User: A tyrosine, paired with a second right beside it, marks the binding site on this target, an LprI family lysozyme inhibitor from Aggregatibacter aphrophilus.

Target: MIKYFEKYKVELNKSFKELVKVDENKLVIDSFKKSQILWNKFIIEDCKFMNSPMSLTQGEGYIIVYYECLEGHYNTRIKQINKMVDYIK

Starting minibinder: DDEEDDEEFDEINDAAFDALKPLLEVMEELAEFPGKDGDPKAIEKFQKHIDKAIDEYNDIMDKLEKEL

Predicted complex (target, then binder):
Amino acid sequence: MIKYFEKYKVELNKSFKELVKVDENKLVIDSFKKSQILWNKFIIEDCKFMNSPMSLTQGEGYIIVYYECLEGHYNTRIKQINKMVDYIK
Amino acid sequence: DDEEDDEEFDEINDAAFDALKPLLEVMEELAEFPGKDGDPKAIEKFQKHIDKAIDEYNDIMDKLEKEL
């Protein structure tokens, strides 16, 4: 399971490297660093919130929903950063 | 400069990924542990393990925030 998320981490790092290449505004880049820390904290809590009490009683159902929630966030963030890169270009 | 910024983004996302490993291990333990519906003791135990792992994840993120 965790190996599956490694590719998302790699793609996310790639997206931010492209952002750094195209955006020379230091204030914007520093804001993205703070935003990325908050984003990482947010997705953990958001995916916990998306789980129902019934999920805690079903074990495997809980882990599947949690993984799918995290996957969605990584995909959305990668797309968001890539759209910003495309806009700046 | 750009290389320093690249390294800082890598540090943030890599640290988050590394902190995610123990959190997912706790959740996989829950999936392997056949809890019975309506057993408050089993539910409470799993909730405490999850909450502790989330606290540890947030501690790592908070440390990175101070270093920025």

Reply: That is target Tyr66, next to Tyr67. Every structure and change in binding here comes from computation, not experiment. Substitutions are in the binder; other residues are the target's unless I say otherwise.

User: What do I12M, F17M and N58E do?

Reply: Binder Ile12 touches Lys33, Gln36 and Ile37; binder Phe17 meets Ile2, Phe5, Glu6 and Lys9; position 58 grazes Glu45. Predicted binding is reduced. Both methionines reach fewer partners, and the new glutamate may repel Glu45.

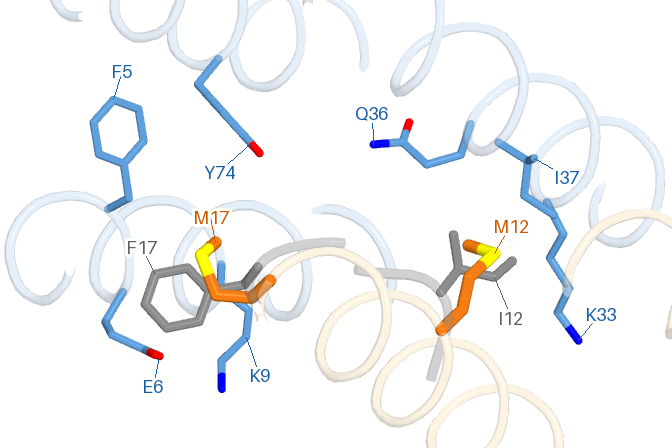
F17M and I12M near Phe5 and Ile37, with old side chains gray, new ones orange and target residues blue. In every panel, a dashed line is a polar contact in that particular model; the text goes by what most predictions agree on, which may be fewer bonds.

User: And E8K, N13Y and F17Q?

Reply: Binder Glu8 forms a salt bridge with Lys33, and binder Asn13 hydrogen-bonds to target Asn13 and Gln36. Predicted binding is greatly reduced. Those bonds disappear and the glutamine retains only Lys9, so polar and nonpolar losses probably combine.

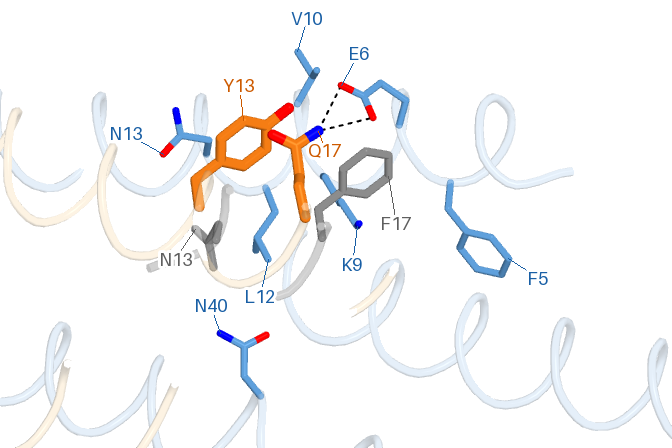
N13Y and F17Q near Phe5, Lys9 and Asn13.

User: What about E8R, L24F and A31S?

Reply: Binder Leu24 contacts Ile2, Tyr66 and Tyr67, and the alanine meets Glu60. Predicted binding is essentially unchanged, so the parent sequence stays. Phenylalanine trades Tyr66 for Leu70, perhaps an even exchange, while arginine still touches Lys33.

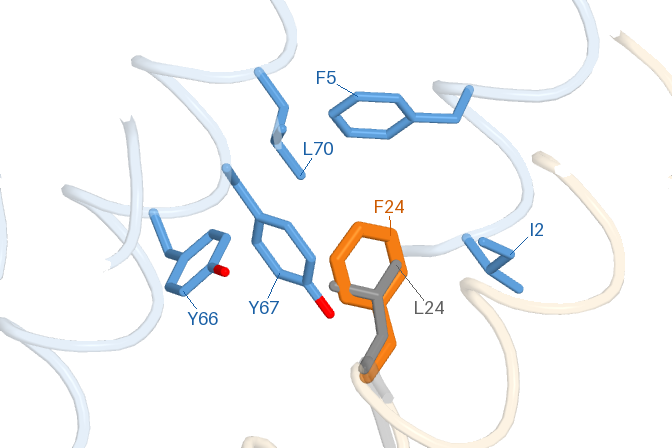
L24F among Ile2, Tyr66, Tyr67 and Leu70.

User: N13Q, L64N and L68I?

Reply: Binder Leu68 spans Lys33, Lys34 and Ile37, which position 64 only brushes. The design is predicted to weaken binding. Isoleucine keeps just Ile37, and the longer glutamine bonds to Asn40 instead of target Asn13; either could matter.

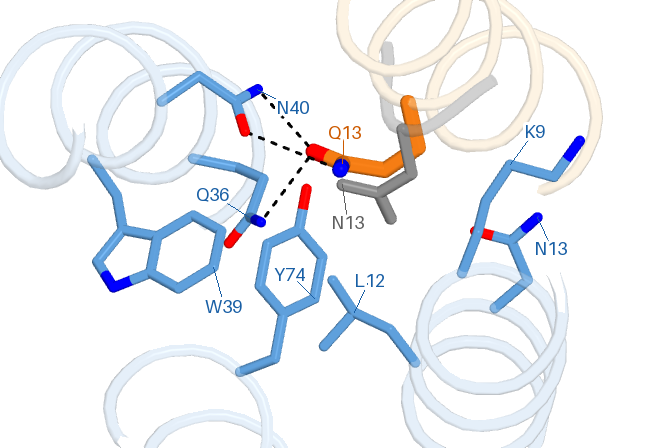
N13Q near Asn13, Gln36 and Asn40.

User: E8Q, N13T and G35E?

Reply: The first two replace partners of Lys33, Asn13 and Gln36; the glycine scarcely reaches Thr57. Predicted binding is improved, and this becomes the parent sequence. Glutamine hydrogen-bonds to Lys33, while threonine bonds to Asn13 and rests against Lys9. The compact threonine may fit better, though no substitution is isolated.

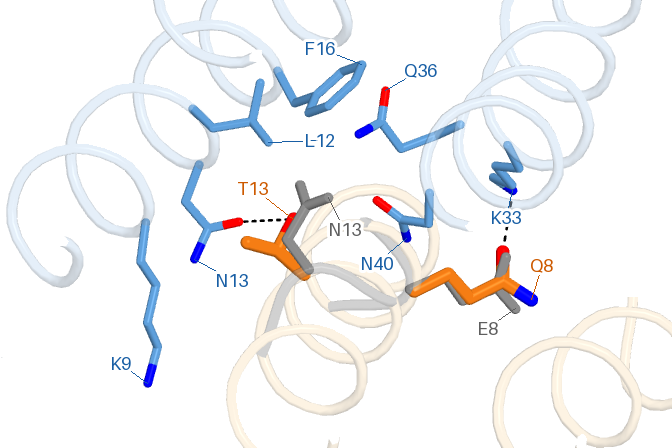
N13T and E8Q near Lys9, Asn13 and Lys33.

User: How do I12V, A16G and E28M fare?

Reply: The isoleucine lies against Ile37, the alanine skims Asn40, and the glutamate hydrogen-bonds to Tyr67. Predicted binding falls sharply. Valine keeps isoleucine's partners, and methionine moves to Met1 and Ile2. Glycine may destabilize the binder's first helix.

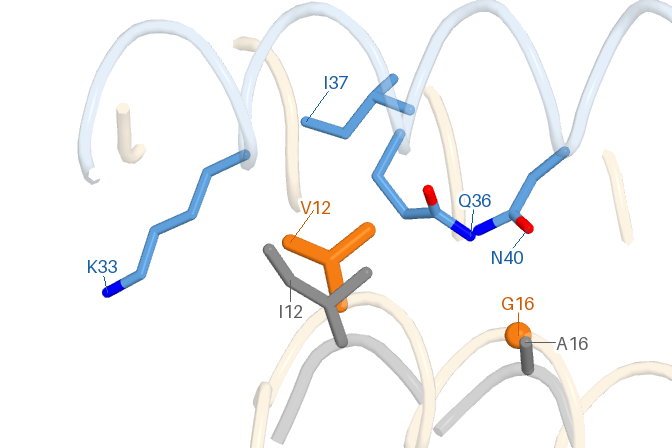
I12V and A16G near Ile37 and Asn40.

User: I12L, F17W and L30K?

Reply: Binder Phe17 now meets Phe5, Tyr8, Lys9 and Tyr74; binder Leu30 touches Leu56 and Tyr62. These substitutions are predicted to weaken binding greatly. Position 12 loses Lys33, tryptophan loses Tyr8 and Tyr74, and lysine shifts to Ile63, suggesting poorer shape matching.

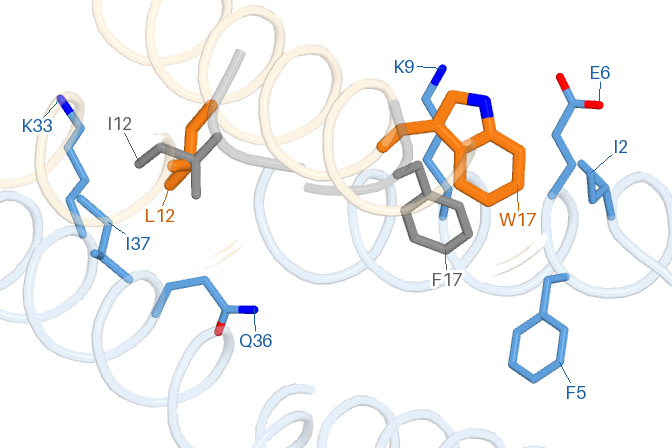
F17W and I12L near Phe5, Lys9 and Ile37.

User: What happens with D2T, D5A and T13Q?

Reply: Both aspartates touch Val20, binder Asp5 pairs with Lys26 and Lys33, and binder Thr13 bonds to Asn13. Predicted binding is reduced. Alanine forfeits both salt bridges and glutamine again bonds to Gln36 and Asn40, both plausible causes.

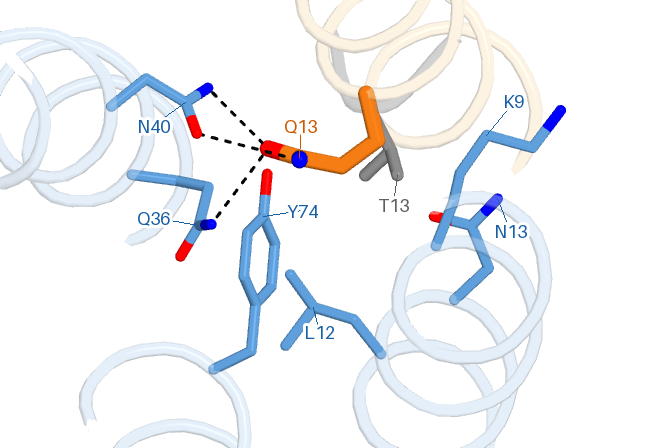
T13Q near Asn13, Gln36 and Asn40.

User: I12L, E28Q and L30V?

Reply: The old residues' partners include Lys33, Tyr67 and Tyr62, respectively. Predicted binding is much reduced. All three contacts fade, and valine meets Ile63. Leucine's branching may suit position 12 poorly, but both designs carrying it also alter position 30.

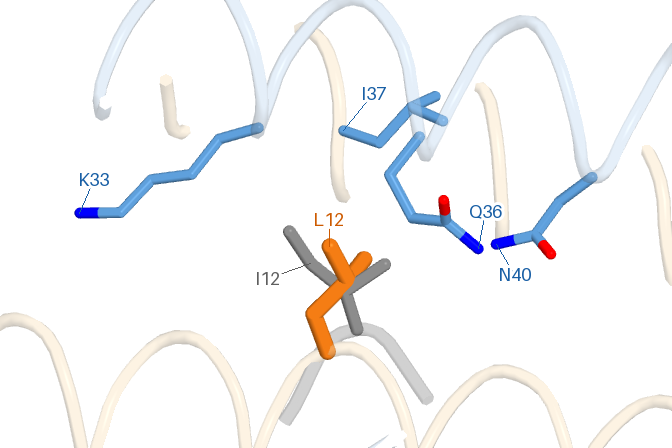
I12L beside Lys33, Gln36 and Ile37.

User: And L20R, I50F and L68Y?

Reply: Binder Leu20 lies near Ile44 and Leu70, position 50 meets Asn51, and position 68 covers Ile37. Predicted binding drops steeply. No reliable arrangement emerges, so new contacts are unknown; added bulk, or charge beside nonpolar residues, may be responsible.

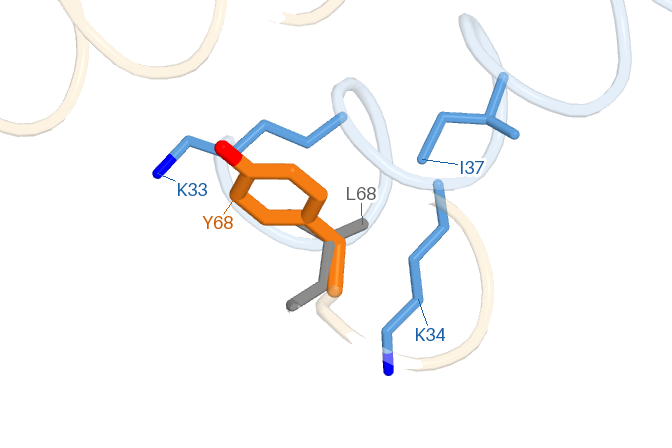
L68Y with Lys33, Lys34 and Ile37.

User: F9E, T13G and A31D?

Reply: Binder Phe9 nestles among Phe16, Val20, Ile29, Phe32 and Lys33; the alanine touches Glu60 and Ile63. The design is predicted to weaken binding severely. Glutamate keeps only Val20 and glycine hardly reaches Asn13. A charge probably cannot replace a ring in this hydrophobic pocket.

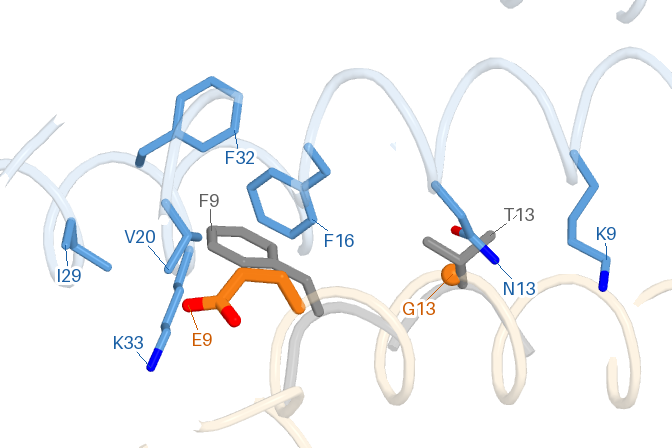
F9E and T13G near Asn13, Phe16 and Phe32.

User: What about D6V, E28R and M61Q?

Reply: The aspartate grazes Lys17, the glutamate bonds to Tyr67, and the methionine contacts Asn40 and Lys41. Together the substitutions are predicted to strengthen binding, giving a new parent sequence. Valine meets Lys17, glutamine meets Ile37, and arginine only brushes Met1. The binder shifts, bringing its Phe9 against Leu12, Asn13 and Gln36, so the gain may reflect overall seating.

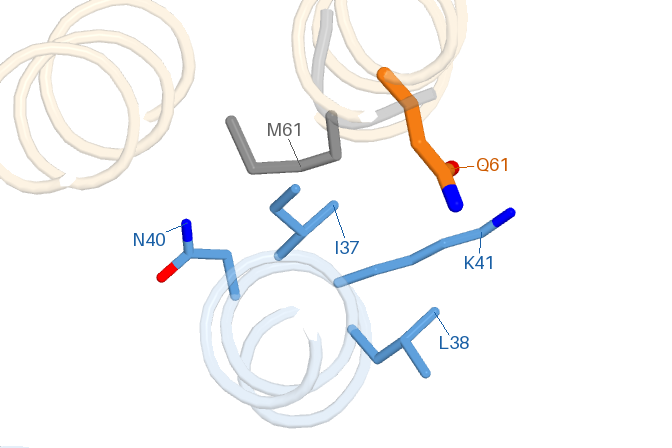
M61Q near Ile37, Asn40 and Lys41.

User: D5Y, I12Q and F17D?

Reply: The aspartate pairs with Lys33, the isoleucine covers Gln36 and Ile37, and the phenylalanine meets Phe5, Glu6 and Lys9. Predicted binding is greatly reduced, with no dependable structure to inspect. Making two hydrophobic contact residues polar is a likely cause.

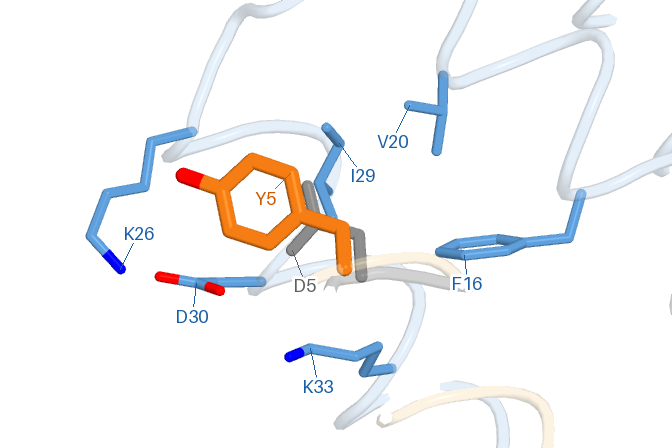
D5Y with Ile29, Asp30 and Lys33.

User: D5L, A16V and A42K?

Reply: Binder Asp5 touches Ile29 as well as Lys33, binder Ala16 sits against Asn40, and position 42 skims Ile63. Predicted binding is far weaker. Leucine keeps Ile29 without the salt bridge. Valine still meets Asn40 but may crowd it, since the binder shifts and its Ile12 loses its packing.

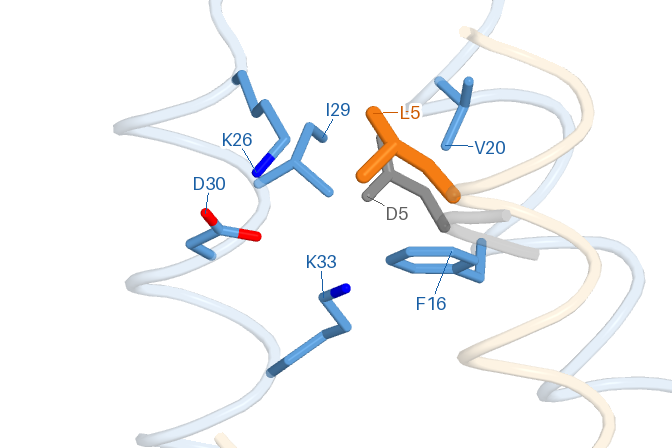
D5L near Ile29 and Lys33.

User: How about L23I, E25P and D51G?

Reply: The leucine brushes Tyr66, the glutamate touches Ile2, and the aspartate pairs with Lys48. A large loss of binding is predicted. Isoleucine reaches Tyr67, but proline and glycine make no lasting contact and probably destabilize their helices.

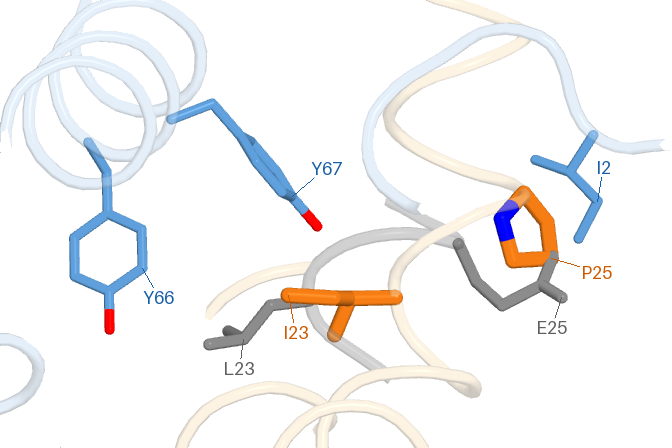
L23I and E25P near Ile2, Tyr66 and Tyr67.

User: D2A, D5E and Q47N?

Reply: These positions contact Val20, Lys33 and Tyr62, respectively. Predicted binding is reduced. Alanine nearly loses Val20, yet glutamate adds a salt bridge to Lys26 and asparagine bonds to Tyr62, so the contacts offer no clear explanation.

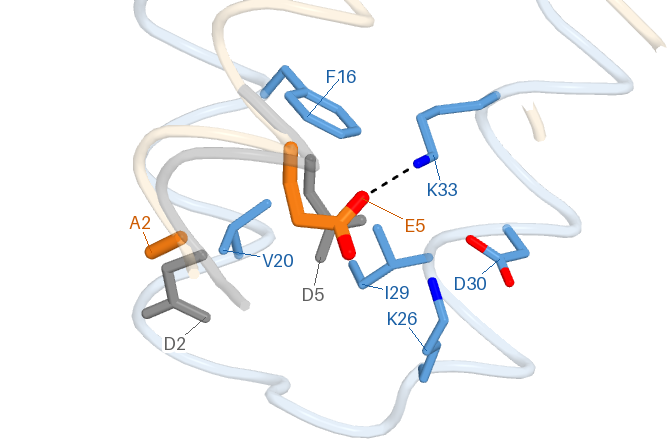
D5E and D2A near Val20, Lys26 and Lys33.

User: And D37N, G38P and F46A?

Reply: Binder Asp37 hydrogen-bonds to the backbone from Gly61 to Ile64, the glycine grazes Glu60, and binder Phe46 lies against Tyr62, Ile63 and Tyr66. This design is predicted to weaken binding. The binder shifts and none of the new residues holds a contact. Losing the ring and aspartate's apparent capping of a target helix may both contribute.

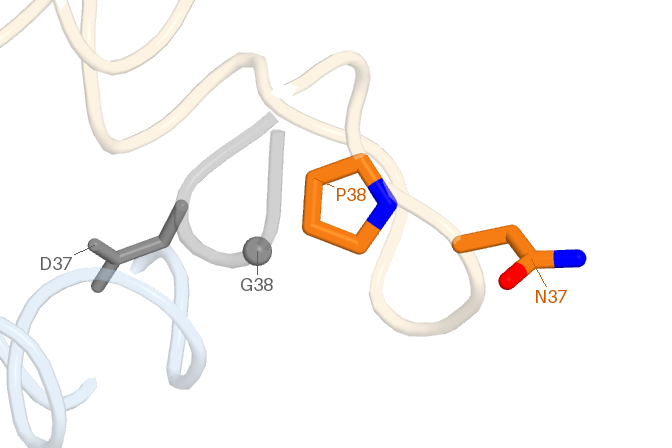
D37N and G38P, with the old binder overlaid on the new pose and no target residue close enough to draw.

User: Which design is best overall, and what does this target want?

Reply: The best predicted binder carries D6V, E8Q, N13T, E28R, G35E and M61Q: DDEEDVEQFDEITDAAFDALKPLLEVMRELAEFPEKDGDPKAIEKFQKHIDKAIDEYNDIQDKLEKEL

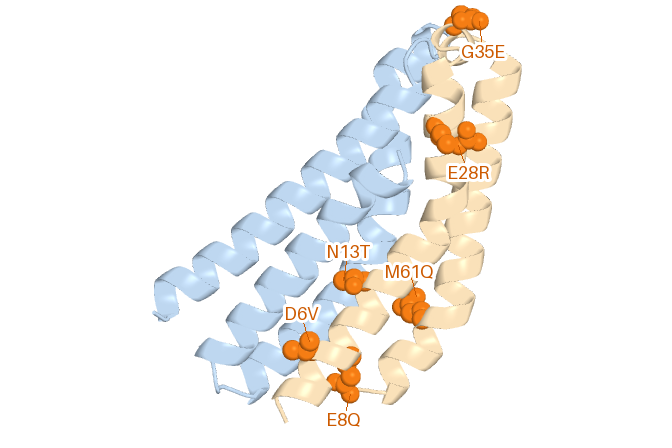
The final complex, with the target pale blue, the binder pale orange and substituted side chains as orange spheres.

The predictions favor a hydrophobic stripe along the binder's first helix: phenylalanine at 9 against Phe16 and Phe32, isoleucine at 12 against Ile37, phenylalanine at 17 against Phe5, and leucine or possibly phenylalanine at 24 beside Tyr67. Between these, they favor compact residues, with threonine at 13 bonding to Asn13 and alanine at 16 facing Asn40.

Elsewhere they favor aspartates at 5 and 51 for Lys33 and Lys48, aspartate at 37 for the backbone around Tyr62, a ring at 46 beside Tyr66, and leucine at 68. They disfavor polar replacements in the stripe, reshaping positions 12 and 17, long side chains at 13, and glycine or proline within the contacting helices. Because the substitutions come in groups, each preference remains an inference.